The target is a DUF2769 domain-containing protein from Myxococcales.

Target sequence: MAKVEFTLENIKRCQCGSCPVYLSSACAKGKNASIDWSSGKLPPAKVIEGIYCAEAVGKSRCDDLDSTLSCNCPTCPVWEECGLNETHYCIRGAAK

Starting nanobody, numbered sequentially along the chain: EVQLVESGGGLVQAGGSLRLSCVASGITISSRAMAWYRQPPGNERDWVATIKYDKLFYADSVKGRFTVSRDNAKNTLYLQMNSLEPEDTATYYCWDVRDMIWGQGTLVTVSS

Here is the predicted structure of the unmutated complex.
Amino acid sequence: MAKVEFTLENIKRCQCGSCPVYLSSACAKGKNASIDWSSGKLPPAKVIEGIYCAEAVGKSRCDDLDSTLSCNCPTCPVWEECGLNETHYCIRGAAK
Amino acid sequence: EVQLVESGGGLVQAGGSLRLSCVASGITISSRAMAWYRQPPGNERDWVATIKYDKLFYADSVKGRFTVSRDNAKNTLYLQMNSLEPEDTATYYCWDVRDMIWGQGTLVTVSS
């Protein structure tokens, strides 16, 4: 089992930002819209929506994610490289 | 160097079946997740199915109709498509999830 590292590289590769579950949430989109990506700095884990499989991030605090929608994890290189086998970490919490 | 070559596309009538193949070289498909996508005419690519070791994942629109599998001896990924509908018309692509590499695609046309 490989731990998912909270890094800018993994955030860039993460497929959660285009995921139907994420896109269904005004809360999650609004939180990410507030992040200043132009600084080039790693945002605090508690303010980011995405890369939920990382222990530092874990499940979303937003309550409007539609868990019935399809998850992008099966297309994600971070998910593949870390040996993950579950989906919907945004609702279930970080990979163990 | 990784190469993925899809084949098996063609014209088929609604209700029919078709099996797509993706022959891989430069990687061993049994050691990583492999996926199928499709791109309907004039639309973005949509995920279809993924196989990772003994686990299978499907988009809701194809569950029960499509089956992803592989033959490790031939280093070949398959997509068995049954009960085809006109909405399944698309170019189908093989995708190496780890390295984010596409094949060239094979066109499937489902007529009503």

All structures and outcomes here are computed predictions, and none has been checked by experiment.

## Trial 1: CDR1 and CDR2

What do R32H and K52R do to the starting nanobody?

The variant ranks better and becomes the baseline, the design on which further substitutions are made. The binder's Lys52 packs against target Trp79 and hydrogen-bonds to the backbones of Trp79 and Leu84. Arg52 gives up the bond to Trp79 but adds one to Asn85 and extends its packing to Glu80 and Gly83. Residue 32 only grazes target Glu80 either way. Arginine's broad, hydrogen-bonding tip is a plausible source of the gain, though neither substitution is tested alone.

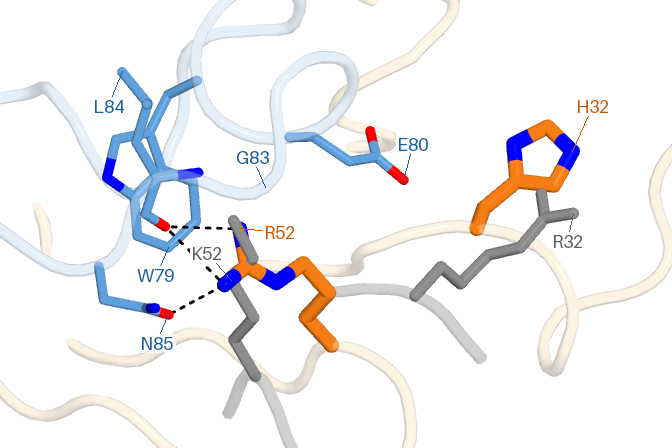
K52R and R32H near target Trp79, Glu80, Gly83, Leu84 and Asn85, with old side chains gray, new ones orange and target residues blue. Only one of the repeated predictions is pictured each time, with dashes for its possible hydrogen bonds; some don't hold up in repeat predictions, and the text doesn't count them.

## Trial 2: Positions 57 and 97

How does the binder respond to F57I with V97N?

It is predicted to bind far more weakly, and no reliable complex emerges. In the baseline, Phe57 in CDR2 rests on target Trp79, while Val97 in CDR3 fits against target Thr75, Cys76, Pro77 and Glu80. Losing an aromatic ring or putting a polar amide into that snug site could each be costly.

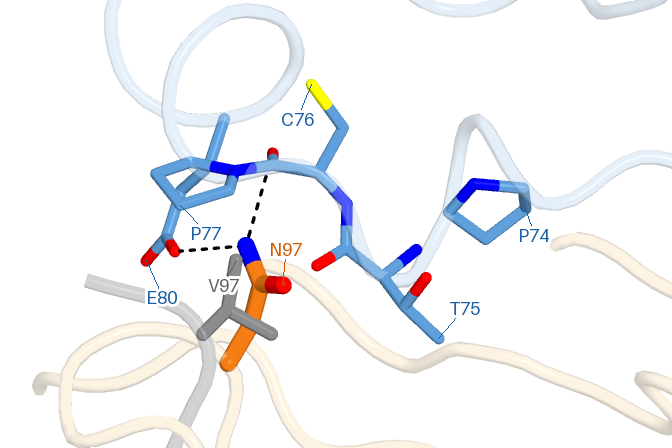
V97N beside target Pro74, Thr75, Cys76, Pro77 and Glu80.

## Trial 3: Position 50

What follows from T50S in CDR2?

The design ranks far worse. Like threonine, the binder's Ser50 packs against target Pro74 and hydrogen-bonds to its backbone, so the contacts do not explain the drop. Threonine's methyl group may fill space or hold the hydroxyl steady.

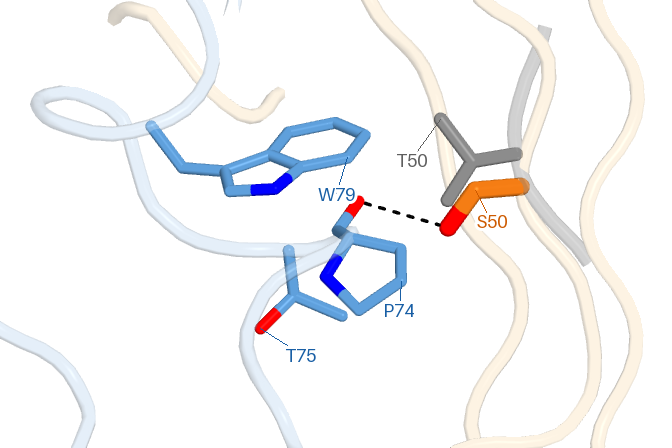
T50S with target Pro74, Thr75 and Trp79.

## Trial 4: Position 57

What does F57N do on its own?

It is expected to reduce affinity sharply, and the binder's placement becomes uncertain. A small polar amide probably cannot replace the broad, nonpolar face that Phe57 offers to target Trp79.

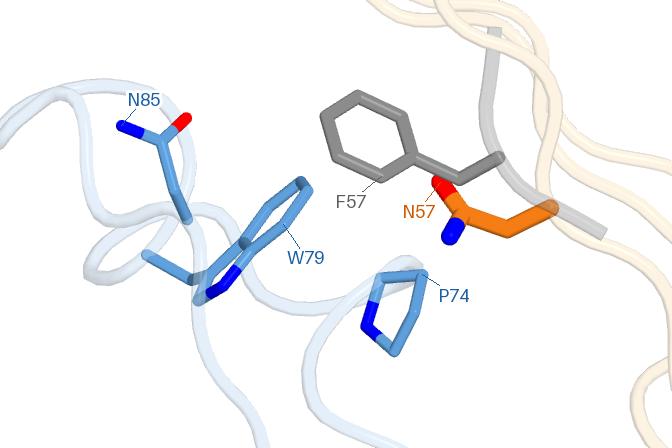
F57N near target Pro74, Trp79 and Asn85.

## Trial 5: Position 100

How does M100Y in CDR3 fare?

This variant is predicted to bind more weakly. The binder's Met100 lies against target Arg13 and Pro77, whereas Tyr100 makes no consistent contact. Elsewhere, binder Arg52 gains a salt bridge to target Glu80 but loses its bond to Asn85, and binder Tyr37 loses its bond to target Thr75. Flexible methionine may fit this spot more readily than a rigid ring.

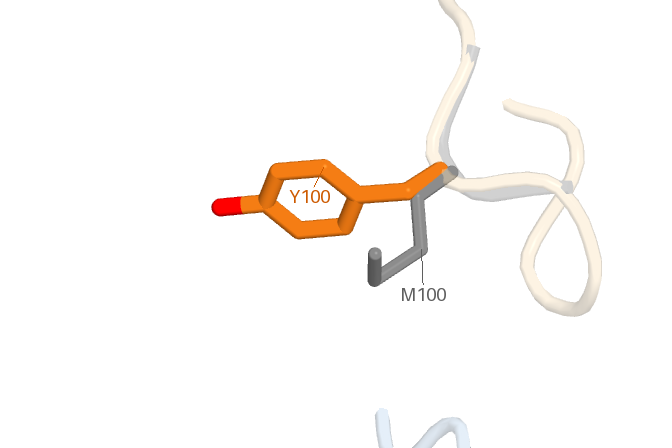
M100Y, with the old binder laid onto the new pose and no target residue close enough to draw.

## Trial 6: Positions 57 and 95

What happens when F57E is paired with W95L?

The pair ranks far worse, with no dependable model of the complex. Glutamate puts a charge where the binder's Phe57 meets target Trp79. In CDR3, Trp95 packs on target Thr75 and hydrogen-bonds to its backbone, a bond that leucine's side chain cannot make. Either loss could account for the result.

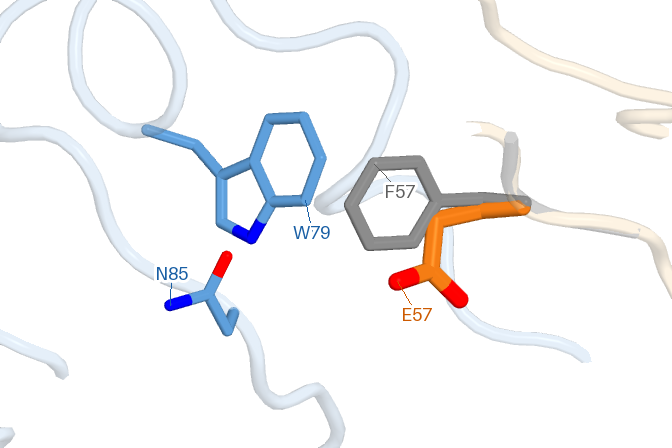
F57E near target Trp79 and Asn85, with the variant laid onto the earlier design's pose.

## Trial 7: Position 53

What is the effect of Y53G in CDR2?

It is expected to enhance affinity, and Gly53 joins the baseline. Neither tyrosine nor glycine here keeps a steady contact with the target, but the binder's Thr50 now packs against target Trp79. The benefit is probably indirect, with glycine's backbone freedom perhaps letting the loop settle more comfortably.

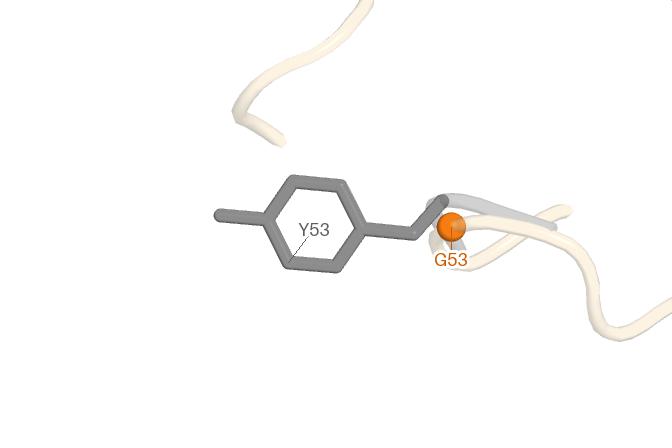
Y53G, with no target residue near enough to be drawn.

## Trial 8: Positions 97 and 98

What comes of V97I and R98F in CDR3?

Together they rank far worse. The binder's Ile97 keeps valine's packing on target Thr75, Pro77 and Glu80 but loses Cys76. Arg98 forms a salt bridge and a backbone hydrogen bond with target Glu80, while Phe98 merely brushes Glu80 and Glu81. Removing a positive charge beside these acidic residues seems the likelier cause, although the effects are not separated.

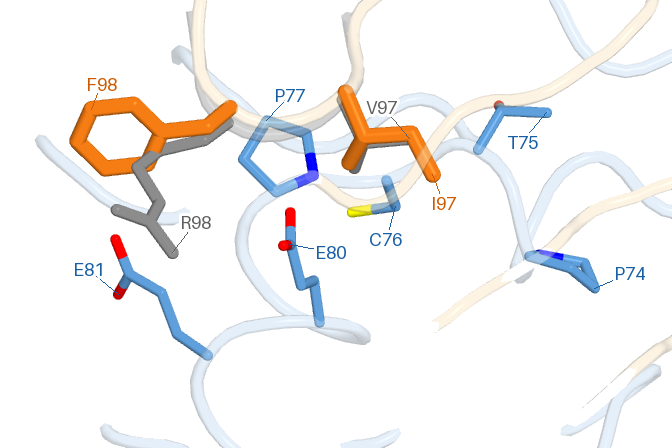
V97I and R98F with target Pro74, Thr75, Cys76, Pro77, Glu80 and Glu81.

## Trial 9: Positions 57 and 59

How do F57W and A59P in CDR2 compare with the baseline?

The variant is predicted to bind more tightly, and both substitutions are carried forward. The binder's Phe57 packs on target Trp79 and Asn85. Trp57 spans Pro74 and Trp79 and hydrogen-bonds to the backbone of Asn85, as befits a larger ring with an NH group. Meanwhile, binder Thr50 loses its packing on target Trp79, and binder Arg52 its packing on Glu80 and Gly83. Residue 59 hardly reaches target Ser70 in either form, so tryptophan is the more visible explanation, but proline may help by stiffening the backbone.

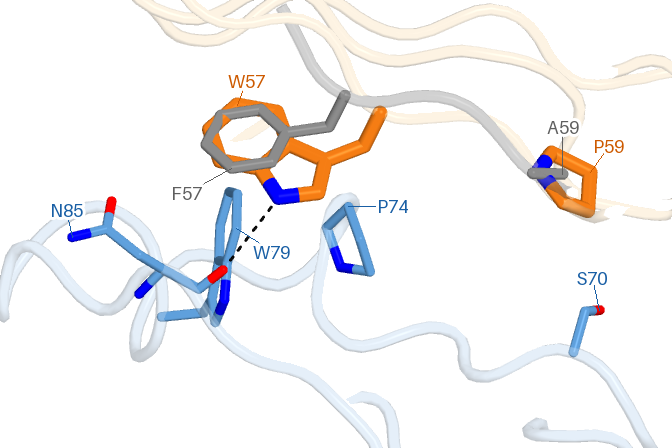
F57W and A59P with target Ser70, Pro74, Trp79 and Asn85.

## Trial 10: Positions 33 and 52

Where do A33P and R52K leave the design?

They are expected to reduce affinity greatly, and the complex cannot be modelled with confidence. Ala33 in CDR1 packs on target Glu80 and bonds to it through its own backbone, where proline has no NH to donate. Lysine may also lose Arg52's bond to target Asn85. Since the starting design docks with Lys52, suspicion leans toward proline.

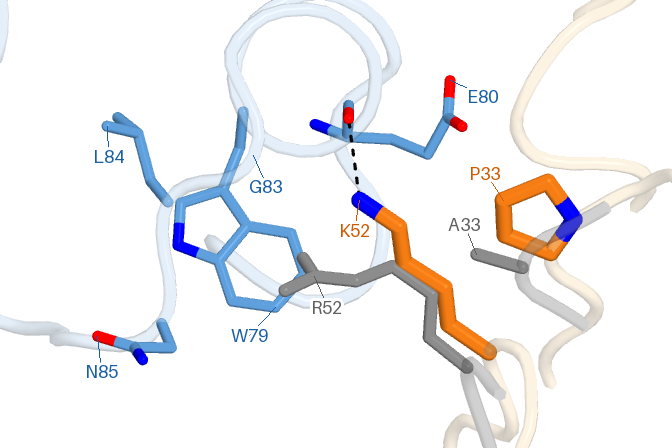
R52K and A33P near target Trp79, Glu80, Gly83, Leu84 and Asn85.

## Trial 11: Position 50

What does T50R change?

The design ranks far worse. The binder's Arg50 keeps threonine's contacts with target Pro74 and adds packing on Trp79 and a salt bridge to Glu80. However, binder Ala33 loses its backbone bond to Glu80, and binder Arg52 loses its hold on Trp79 and Leu84. The long side chain appears to disturb its neighbours, which new contacts do not make up for.

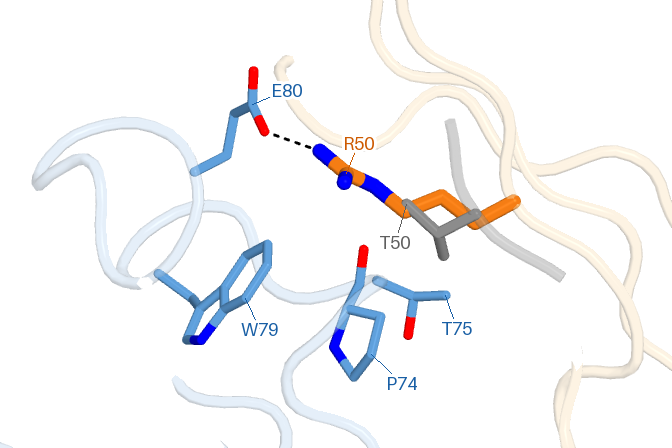
T50R with target Pro74, Thr75, Trp79 and Glu80.

## Trial 12: Positions 55 and 59

What results from K55H with P59S?

Weaker binding is predicted. Lys55 in CDR2 hydrogen-bonds to target Asn85, while the shorter His55 finds no stable partner. The binder's Ser59, like proline, only skims target Ser70. The lost bond, a looser backbone or both may be responsible.

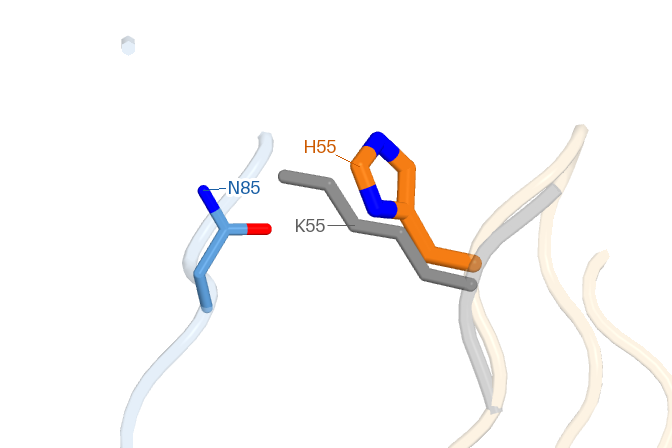
K55H near target Asn85.

## Trial 13: Positions 95 and 100

How does CDR3 take W95Y and M100Y together?

The variant is predicted to bind much more weakly. The binder's Tyr95 scarcely meets target Thr75, losing tryptophan's packing and hydrogen bond, and Tyr100 touches target Pro77 but not Arg13. Binder Tyr37 also loses its bond to Thr75, and Val97 its packing on Pro77. M100Y alone costs less, on an earlier baseline, which suggests that W95Y adds to the damage.

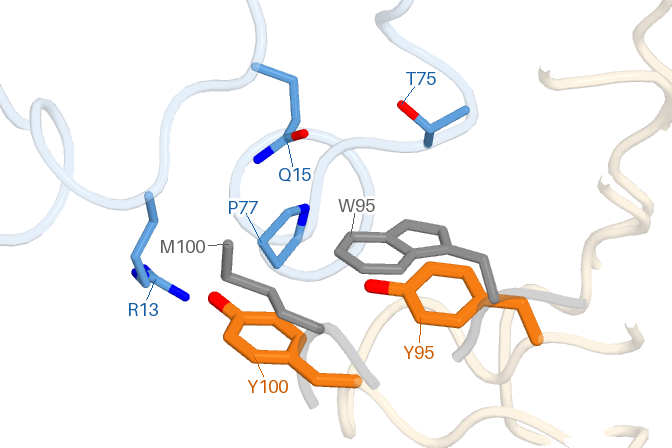
M100Y and W95Y with target Arg13, Gln15, Thr75 and Pro77.

## Trial 14: Positions 35 and 95

What do A35Y and W95S do in combination?

They rank far worse and yield no trustworthy binding position. Ala35 in CDR1 lightly touches target Thr75, the residue that the binder's Trp95 holds. Tyrosine may crowd this site, while serine removes the ring that packs there.

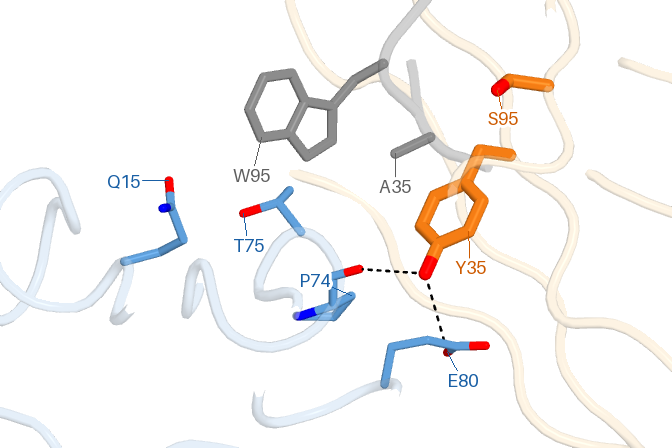
A35Y and W95S near target Gln15, Pro74, Thr75 and Glu80.

## Trial 15: Position 32

What is the outcome of H32S in CDR1?

A large reduction in affinity is expected, with no clear placement of the binder. His32 only grazes target Glu80, so its contacts offer little explanation. Arginine and histidine both allow a modelled complex, hinting that a larger side chain supports the loop next to the binder's Ala33.

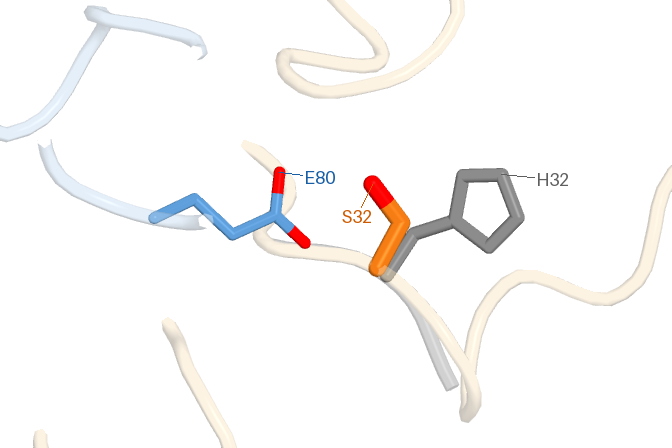
H32S near target Glu80, with the variant laid onto the earlier design's pose.

## Trial 16: Positions 33 and 98

How do A33L and R98E affect the binder?

It ranks far worse, and its position on the target is unresolved. In the baseline, binder Ala33 and Arg98 both engage target Glu80. Leucine may be too bulky for alanine's close approach, and glutamate replaces the salt bridge with a likely repulsion.

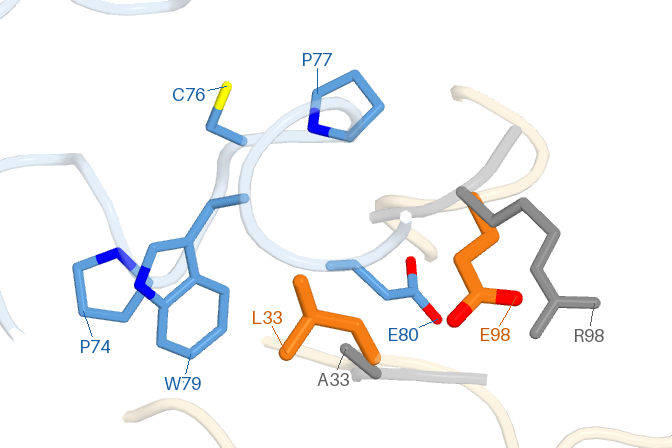
A33L and R98E near target Pro74, Cys76, Pro77, Trp79 and Glu80, with the variant laid onto the earlier design's pose.

## The resulting design

Which design ranks best overall?

The baseline from trial 9 does, carrying R32H, K52R, Y53G, F57W and A59P. It ranks far better than the start, and its interface is predicted with confidence.

Its sequence: EVQLVESGGGLVQAGGSLRLSCVASGITISSHAMAWYRQPPGNERDWVATIRGDKLWYPDSVKGRFTVSRDNAKNTLYLQMNSLEPEDTATYYCWDVRDMIWGQGTLVTVSS

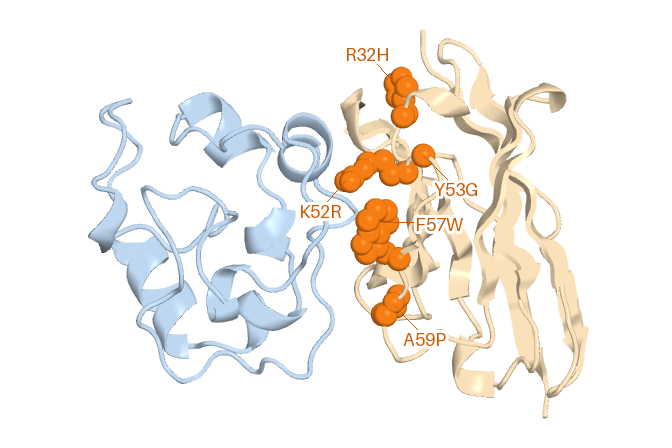
The final complex, with the target pale blue, the binder pale orange and side chains that differ from the start as orange spheres.

What does this target want from a binder?

The predictions favor aromatic cover for target Pro74 and Thr75, supplied by binder Tyr37, Trp47, Trp57 and Trp95. Position 57, which also meets target Trp79, suits a large ring, and the top design has tryptophan. Position 50 prefers threonine against Pro74 to both smaller serine and longer arginine.

Around target Glu80, the favored binder residues are a small Ala33 with its backbone NH free and a positive Arg98. Long hydrogen-bond donors, binder Arg52 and Lys55, serve the target's Leu84–Asn85 loop, while nonpolar Val97 and flexible Met100 cover target Pro77. With little direct contact, binder Gly53 helps, and His32 is worth keeping.

The predictions discourage serine at 32, a small polar residue at 57 and tyrosine at 100. Replacing Ala33, Trp95, Val97 or Arg98 also looks risky, although that evidence comes only from paired substitutions.